# Nanobody substitutions against a Mycoplasma tauri DUF1934 protein

The binder covered a surface of β-strands and adjoining loops on a DUF1934 domain-containing protein from Mycoplasma tauri. The strands presented isoleucine, valine and leucine side chains among polar and charged ones, while the loops were mostly polar.

Target sequence: MKIIFKSLVKQPNVEDTHVNIEVQANCETFVDDKLNEWKIFTFKESENDIAVRFEISTNKLRIYRDNASLIFELGVKNHNSTIDTSSKTFIPITTLLKSIDFEKNKANYELYIQNKESNSEVLISECFVELEIKK

Starting nanobody (VHH): QVQLVESGGGLVQAGGSLRLSCAASGSTSGIFFMGWYRQAPGKQRDFLAVITRAGVTFYADSVKGRFTISRDNAKNTAYLQMNSLKVEDTAVYYCAAIPLVSLDGDYWGQGTQVTVSS

This is the structural model for those sequences.
Amino acid sequence: MKIIFKSLVKQPNVEDTHVNIEVQANCETFVDDKLNEWKIFTFKESENDIAVRFEISTNKLRIYRDNASLIFELGVKNHNSTIDTSSKTFIPITTLLKSIDFEKNKANYELYIQNKESNSEVLISECFVELEIKK
Amino acid sequence: QVQLVESGGGLVQAGGSLRLSCAASGSTSGIFFMGWYRQAPGKQRDFLAVITRAGVTFYADSVKGRFTISRDNAKNTAYLQMNSLKVEDTAVYYCAAIPLVSLDGDYWGQGTQVTVSS
């Protein structure tokens, strides 16, 4: 199927980054062992053939990319995410899913990184994503 | 499109210091990490250091305490201060720019040679 992948990434003191691309995607549905319904979209973002796996439910989101494993639960800071810096150096990321729309495949989330020197959590981006099914 | 230009490499005696610079140009607003890597002849590319736009740093154990990464966001430039250099630090040093959301993947410079003589 064809989808429109839309993304708005906001970073402090940086111009917003917009992505709006039409891609060929596969969409599968399943019900997990706790009876949660999931949609799984797989597609390539660009001519560089970077594969994306986007898993969405009513209250959870998972995004797997070449350089990132992002795990979200609605309203909960989640510490099980990582970003790879191109040498298998996985940097731990804290996620916060602020809102999710399972029917429209939309989500709003924040990413944080730990600053070990100041023992603080630093907001690095706020993201808005949508997978619009094109008919 | 991001273009990276490294500078500051050269020949230095063991125990000496060098400061590398990496200037980024083009569509730089999507860049999340800027980092330094090196590759000695016949070896794989090694991670050295990376810095976020917010200034949070990560270092390889092999260079912790000797190398310091910094970044000037206004100039879109990353720096690597290398102190107490050893012969085994001899390599081509590469700058990388790594976006959070990338349609084109990671961006790499052409590299700058650092040679440490005993």
């Amino acid at each position: 199927m064809k989808i429109i992948f839309k993304s708005l990434v906001k970073q402090p003191n940086v111009e917003d980054t917009h992505v709006n691309i039409e891609v060929q995607a596969n969409c599968e549905t399943f019900v997990d062992d706790k009876l949660n319904e999931w949609k799984i979209f797989t597609f390539k973002e660009s001519e560089n053939d970077i594969a994306v796996r986007f898993e969405i439910s009513t209250n959870k989101l998972r995004i797997y990319r070449d350089n990132a494993s992002l795990i979200f639960e609605l309203g909960v800071k989640n510490h099980n995410s990582t970003i790879d810096t191109s040498s298998k150096t996985f940097i731990p990321i804290t996620t916060l899913l602020k809102s999710i729309d399972f029917e429209k495949n939309k989500a709003n989330y924040e990413l944080y990184i730990q600053n070990k020197e100041s023992n603080s959590e630093v907001l690095i981006s706020e993201c808005f994503v949508e997978l619009e099914i094109k008919k | 499109q991001v273009q990276l230009v490294e500078s500051g490499g050269g020949l230095v005696q063991a125990g000496g210091s060098l400061r590398l610079s990496c200037a980024a140009s083009g569509s730089t607003s999507g860049i999340f990490f800027m980092g330094w890597y090196r590759q000695a002849p016949g070896k794989q590319r090694d991670f050295l250091a990376v810095i976020t736009r917010a200034g949070v740093t990560f270092y390889a154990d092999s260079v912790k305490g000797r190398f310091t990464i910094s970044r000037d966001n206004a100039k879109n430039t990353a720096y690597l201060q290398m102190n107490s250099l050893k012969v085994e630090d001899t390599a081509v040093y590469y700058c990388a720019a790594i976006p959070l959301v990338s349609l084109d993947g990671d961006y790499w410079g052409q590299g700058t040679q650092v040679t440490v003589s005993s």

All structures and outcomes here were computed, and none came from a binding measurement. Each mutant was made from the baseline, meaning the best design so far, and compared with it. Numbering runs sequentially along each chain rather than by an antibody scheme, and residues belong to the binder unless marked as the target's.

## Arg53Phe, Thr57Tyr and Asp104Leu

Together, Arg53Phe and Thr57Tyr in CDR2 and Asp104Leu in CDR3 were predicted to weaken binding. Arg53 had rested against target Val14, Asp104 had made a backbone hydrogen bond to target Asn48, and Thr57 had lacked a regular partner. The mutant could not be placed reliably, so no contact explained the decline, and the starting design remained the baseline.

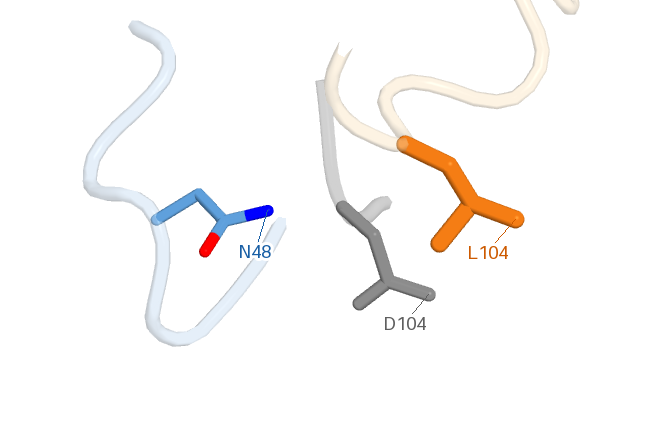
Asp104Leu beside target Asn48, with the mutant laid onto the baseline pose, the old side chain in gray, the new one in orange and the target in blue. Each close-up shows one of several predicted models, with close polar atoms joined by dashes; the text counts only contacts that most of the models share.

## Val50Leu, Arg53Ser and Asp106Gln

The mutant with Val50Leu and Arg53Ser in CDR2 and Asp106Gln in CDR3 scored level with the baseline and was not kept. The longer Leu50 reached target Ile91 as well as Thr85. Ser53 traded contact with target Val14 for a hydrogen bond to target Gln11, and Gln106 preserved the bond to target Ser86. Backbone hydrogen bonds appeared at target Thr17 and disappeared at target Asn48, perhaps cancelling out.

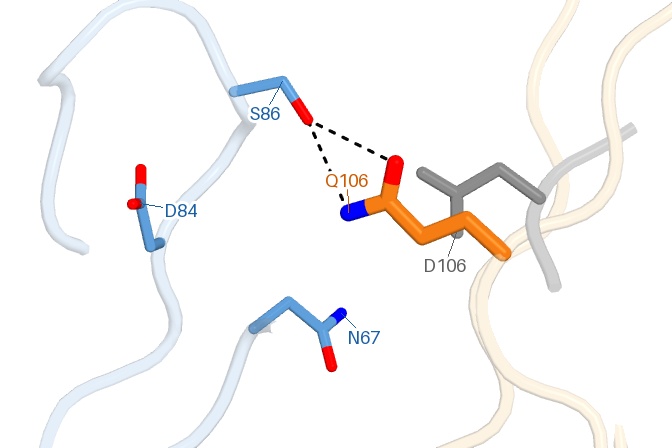
Asp106Gln with target Asn67, Asp84 and Ser86.

## Arg53Lys, Phe58Asp and Val101Tyr

Arg53Lys and Phe58Asp in CDR2, with Val101Tyr in CDR3, gave a much poorer predicted binder. Phe58 had lain against target Ile91 and Ile113, Val101 against target Val9, and Arg53 against target Val14. A carboxylate is a poor partner for two isoleucines, and tyrosine may have been too bulky, but with no dependable pose either explanation was an inference.

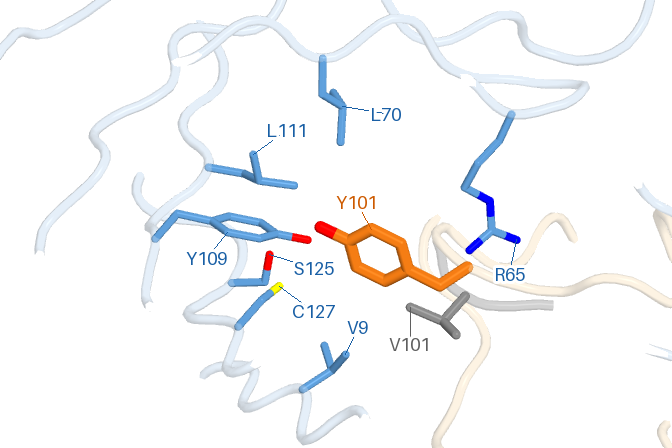
Val101Tyr laid onto the baseline pose, near target Val9, Arg65, Leu70 and Leu111.

## Ser102Thr

On its own, the CDR3 substitution Ser102Thr scored below the baseline. Ser102 had formed a backbone hydrogen bond to target Arg65. Threonine's extra methyl group may have disfavored the loop shape in this background, although the mutant's placement was too uncertain to show it.

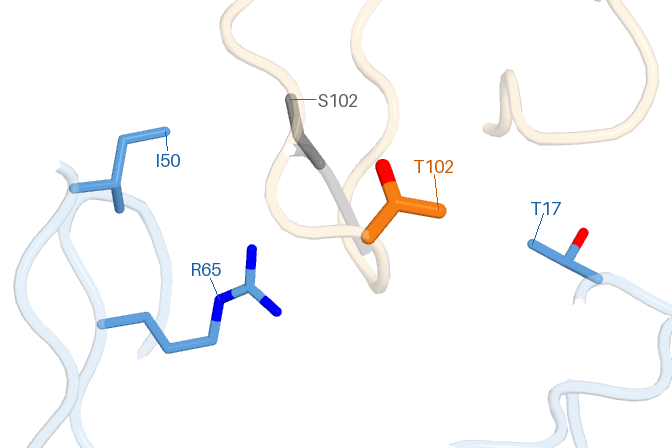
Ser102Thr superposed on the baseline pose, with target Thr17, Ile50 and Arg65.

## Thr57Pro, Leu103Ala and Asp106Trp

Combining Thr57Pro in CDR2 with Leu103Ala and Asp106Trp in CDR3 was predicted to impair binding. Leu103 had leaned on target Glu45 and made a backbone hydrogen bond to target Asn48, while Asp106 had bonded to target Ser86. No trustworthy pose emerged. Lost leucine bulk, a large ring at a polar site, or backbone strain from proline could each have contributed.

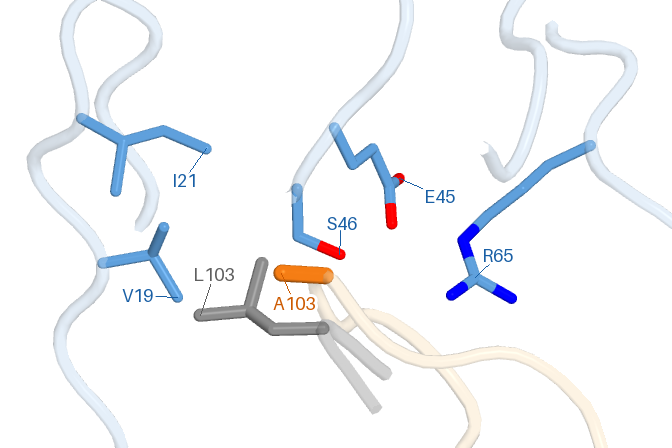
Leu103Ala with target Val19, Ile21, Glu45 and Arg65.

## Phe32Leu

The modelled interface improved with Phe32Leu in CDR1, and this mutant became the baseline. Leucine met target Ile124 just as phenylalanine had, so that hydrophobic contact did not require a ring. Elsewhere, Gly30 and framework Phe47 gained backbone hydrogen bonds to target Thr17 and Ser87, respectively, and Phe47 replaced Phe33 and Ile98 against target Thr85. The smaller side chain may have let the binder settle differently.

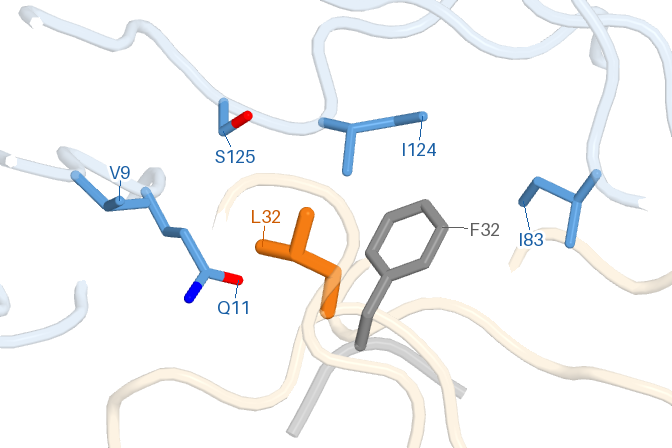
Phe32Leu among target Val9, Gln11, Ile83 and Ile124.

## Gly105Pro

Gly105Pro in CDR3 left predicted binding essentially unchanged and was not adopted. Glycine had only grazed target Asn48, Ile50 and Arg65, and proline was similarly peripheral to target Asp49 and Arg65. Phe47 lost its bond to target Ser87 at no evident net cost. The loop seemed to tolerate a stiffer backbone here.

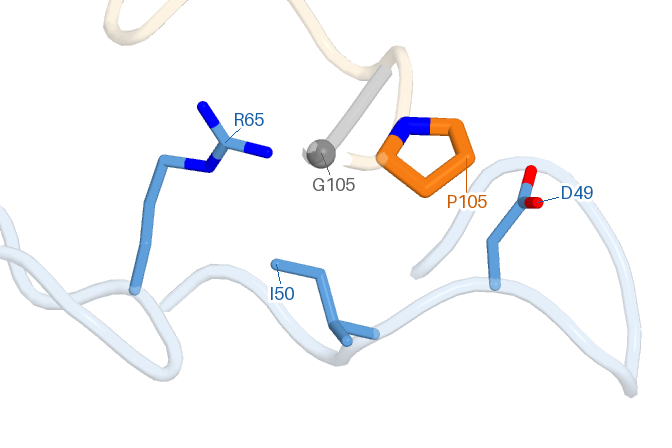
Gly105Pro near target Asp49, Ile50 and Arg65.

## Ser29Ile, Phe33His and Asp106Ala

With Ser29Ile and Phe33His in CDR1 and Asp106Ala in CDR3, the design scored far below the baseline. Ser29 had hydrogen-bonded to target Gln11 and Thr17, Phe33 had covered target Ile83 and Ile113, and Asp106 had bonded to target Asn67 in this baseline. A polar histidine plausibly suited those isoleucines less well, but the mutant had no well-defined position and its substitutions were not tested separately.

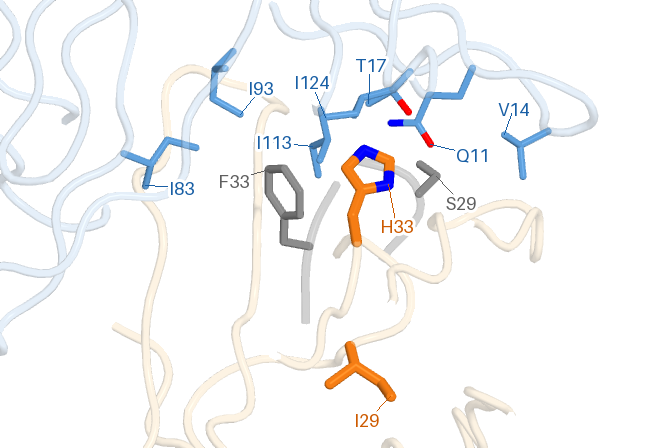
Phe33His and Ser29Ile with target Gln11, Thr17, Ile83 and Ile113.

## Ile31Arg, Ala54Asn and Leu100Gly

Ile31Arg, Ala54Asn and Leu100Gly, one in each CDR, were predicted to weaken binding greatly. Ile31 and Ala54 had merely brushed target Gln11 and Val122, respectively, whereas Leu100 had contacted target Ile83 and made a backbone hydrogen bond to target Arg65. Glycine would remove that side chain and loosen CDR3, a possible cause that the uncertain model could not confirm.

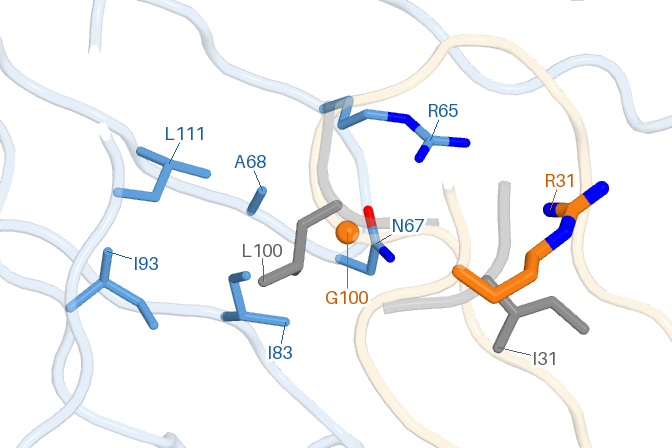
Leu100Gly and Ile31Arg with target Arg65, Asn67, Ile83 and Leu111.

## Ser29Ala

The CDR1 mutant Ser29Ala was neither a better nor a poorer predicted binder, so the baseline stood. Alanine kept the backbone hydrogen bond to target Gln11, gave up serine's bonds to target Thr17, and came against target Glu15. The hydroxyl therefore appeared dispensable.

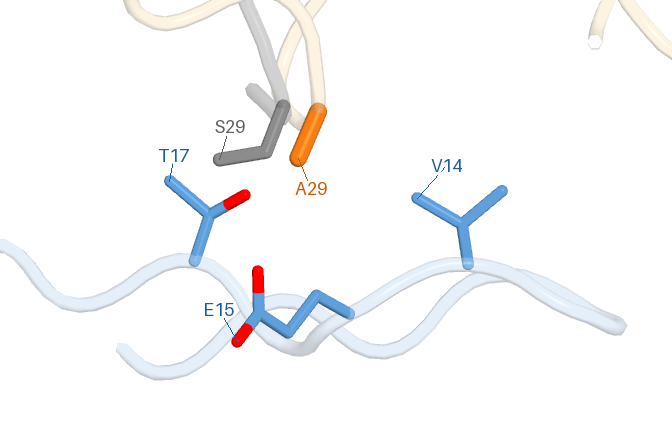
Ser29Ala beside target Val14, Glu15 and Thr17.

## Arg53Val, Leu103Lys and Asp104Met

A far poorer predicted binder resulted from Arg53Val in CDR2 with Leu103Lys and Asp104Met in CDR3. Arg53 had hydrogen-bonded to target Gln11 and touched target Val14, while Leu103 had sat against target Phe5, an unpromising neighbor for a charged lysine. Asp104 had been close to the like charge of target Glu45, but any relief from removing it was apparently outweighed. The new contacts could not be modelled with confidence.

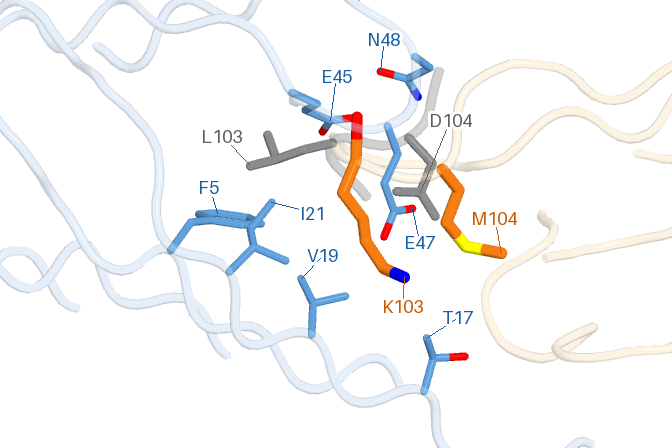
Leu103Lys and Asp104Met with target Phe5, Glu45, Glu47 and Asn48.

## Ser102Thr, Leu103Phe and Gly105Ser

The CDR3 combination of Ser102Thr, Leu103Phe and Gly105Ser scored about the same as the baseline and was set aside. Phe103 extended the contact with target Phe5 to target Phe43 and Val52. Ser105 hydrogen-bonded to target Asn48 and pressed against target Ile50, while Thr102 lost serine's faint contact with target Arg65. The added contacts may have offset a cost of threonine, or that cost may have been absent in this background.

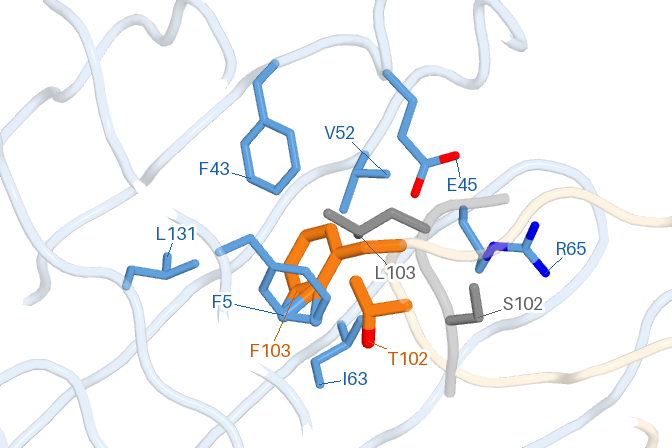
Leu103Phe and Ser102Thr with target Phe5, Phe43, Val52 and Arg65.

## Gly30Arg, Leu100Val and Val101His

Gly30Arg in CDR1, together with Leu100Val and Val101His in CDR3, was predicted to strengthen binding greatly, and all were carried forward. Val101 had contacted only target Val9. His101 retained that contact, hydrogen-bonded to target Ser7 and Thr17, and lay against target His18 and Val19. An imidazole offers both a flat face and polar nitrogens, which plausibly suited this mixed strand surface.

Val100 met target Val9 and Gln11, whereas leucine had engaged target Arg65 and Ile83. Arg30 replaced glycine's backbone bond to target Thr17 with packing there and a hydrogen bond to the backbone of target His18. Ile31 also gained a backbone bond to target Gln11. The predicted gain could not be assigned to any single substitution.

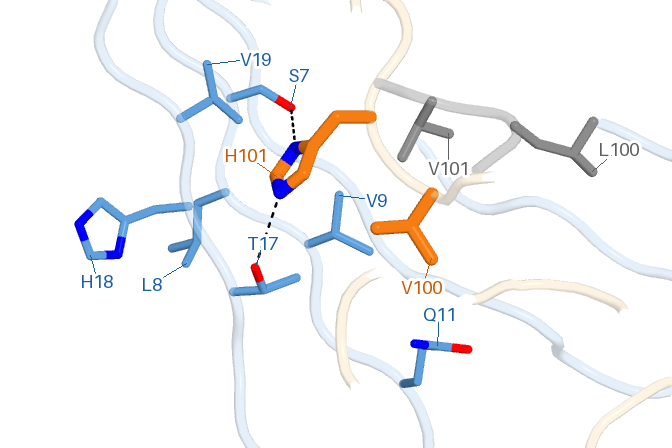
Val101His and Leu100Val with target Ser7, Val9, Gln11, Thr17, His18 and Val19.

## Ser29Ala, Val50Met and Gly105Pro

The mutant carrying Ser29Ala, Val50Met and Gly105Pro, spread across the CDRs, scored above the baseline and replaced it. Ala29 added contact with target Glu15, Met50 stayed on target Ile91 like valine before it, and Pro105 hardly reached the target. Elsewhere, Leu103 moved from target Phe5 and Phe43 to target Ala68, His101 gained a backbone hydrogen bond to target Arg65, and Phe33 regained target Ile113. Ser29Ala and Gly105Pro had each been neutral earlier, so the benefit may have depended on methionine, the combination or the altered CDR3.

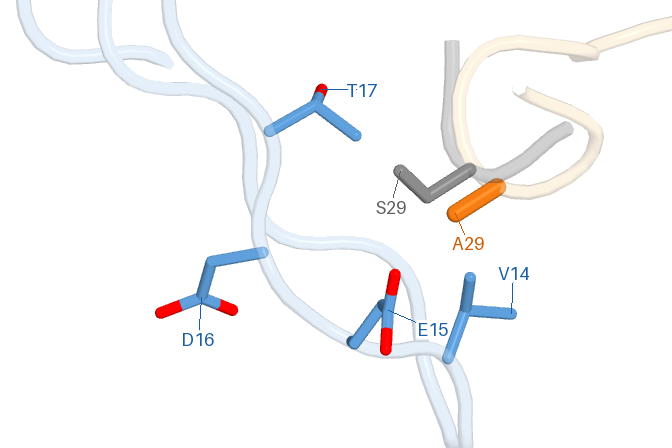
Ser29Ala with target Val14, Glu15, Asp16 and Thr17.

## Thr52Ser

With Thr52Ser in CDR2, the modelled interface deteriorated sharply. Threonine had fitted against target Ile113, but serine, lacking the methyl group, only skimmed target Gln11. CDR1 contacts changed too: Ala29 left target Gln11 and Glu15 for target Thr17, and Arg30 lost its bond to target His18. New contacts from Val56 and His101 did not compensate, suggesting that this small hydrophobic contact helped seat the binder.

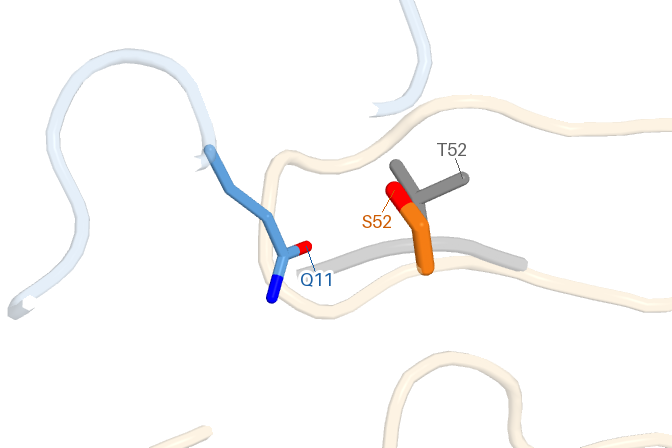
Thr52Ser near target Gln11, with the old binder laid onto the new pose.

## Ala54Gln

Predicted binding held steady with Ala54Gln in CDR2, which was not retained. Glutamine made fuller contact with target Val122, which alanine had scarcely reached, while framework Tyr37 lost its packing against target Thr85. The position seemed to have room for a longer side chain without rewarding it.

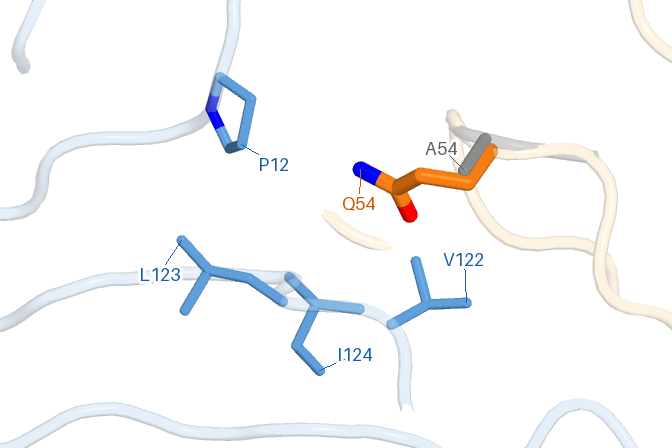
Ala54Gln beside target Pro12, Val122, Leu123 and Ile124.

## Met50Val, Ser102Thr and Asp104Ser

Met50Val in CDR2, with Ser102Thr and Asp104Ser in CDR3, scored on a par with the baseline, which stayed in place. Val50 contacted target Thr85 instead of Ile91, and position 102 remained marginal. Ser104 kept the hydrogen bond to target Asn67 and removed a like charge near target Asp66, but lost contact with target Ile50. The bonds from Arg30 to target His18 and from Asp106 to target Asn48 also disappeared. Gains and losses may have balanced, and methionine did not appear essential in this combination.

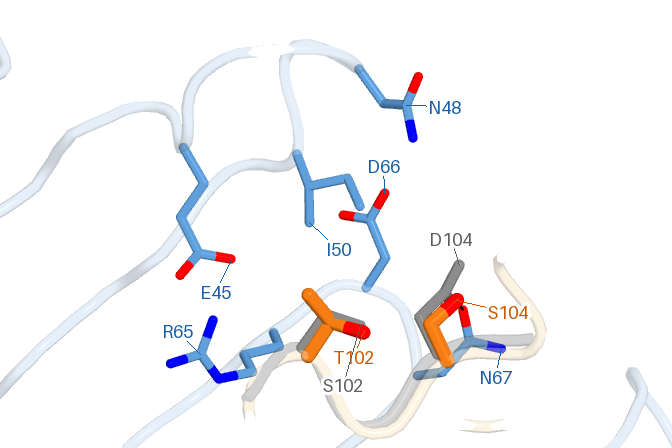
Asp104Ser and Ser102Thr with target Glu45, Ile50, Arg65, Asp66 and Asn67.

## Phe58Ala

Phe58Ala in CDR2 was predicted to impair binding severely and was discarded. The ring had spanned target Ile91 and Ile113, whereas alanine made no lasting contact. Phe33 also lost target Ile91, and Asp106 lost its bond to target Asn48. This single substitution pointed to a need for hydrophobic bulk at position 58, consistent with the earlier mutant containing Phe58Asp.

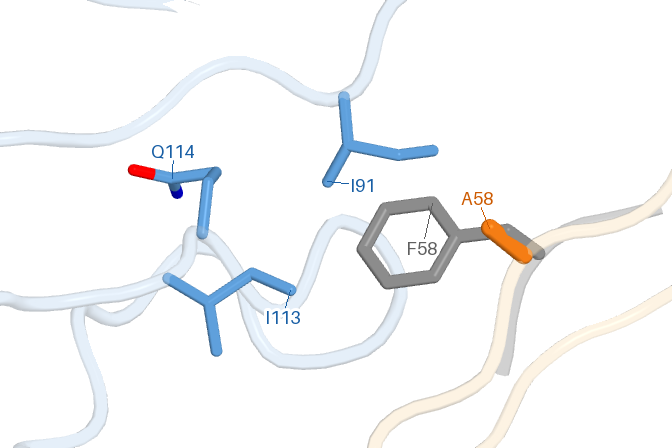
Phe58Ala with target Ile91, Ile113 and Gln114.

## The design with Ser29Ala, Gly30Arg, Phe32Leu, Val50Met, Leu100Val, Val101His and Gly105Pro

The best design combined these seven substitutions. It was a far better predicted binder than the starting nanobody, and its interface was modelled with confidence.

Final sequence: QVQLVESGGGLVQAGGSLRLSCAASGSTARILFMGWYRQAPGKQRDFLAMITRAGVTFYADSVKGRFTISRDNAKNTAYLQMNSLKVEDTAVYYCAAIPVHSLDPDYWGQGTQVTVSS

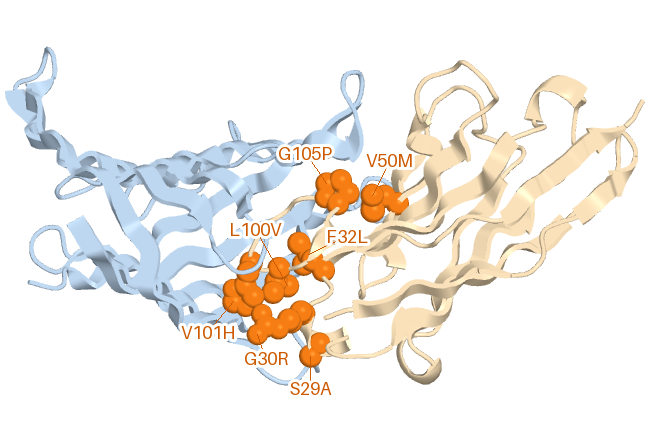
The whole final complex, with the target in pale blue, the binder in pale orange and the side chains that differ from the start as orange spheres.

## What the predictions favored on this target

The predictions favored hydrophobic cover over target Ile83, Ile91, Ile113 and Ile124. The clearest evidence was for a large nonpolar side chain at position 58 and for threonine's methyl group at 52. Phe33, Met50 and Val56 shared this patch, and leucine was preferred to phenylalanine at 32. Framework Tyr37 and Phe47 covered target Thr85, with Phe47 also reaching target Thr89.

Along the more polar surface around target Ser7, Val9, Gln11, Thr17 and His18, the favored arrangement mixed packing with hydrogen bonds, supplied as a group by Arg30, Val100 and His101 and supported by the CDR1 backbone. Position 103 accommodated leucine or phenylalanine, position 29 a small serine or alanine, and positions 50, 54 and 105 allowed some variety.

The predictions argued most directly against trimming Thr52 or Phe58, and threonine at 102 was never part of an improvement. Evidence from combined substitutions also counselled, less firmly, against charge at 58 or 103, histidine at 33, glycine at 100, tyrosine at 101 and alanine at 103. Extra contacts alone, such as those of Gln54 or Phe103, did not ensure stronger predicted binding.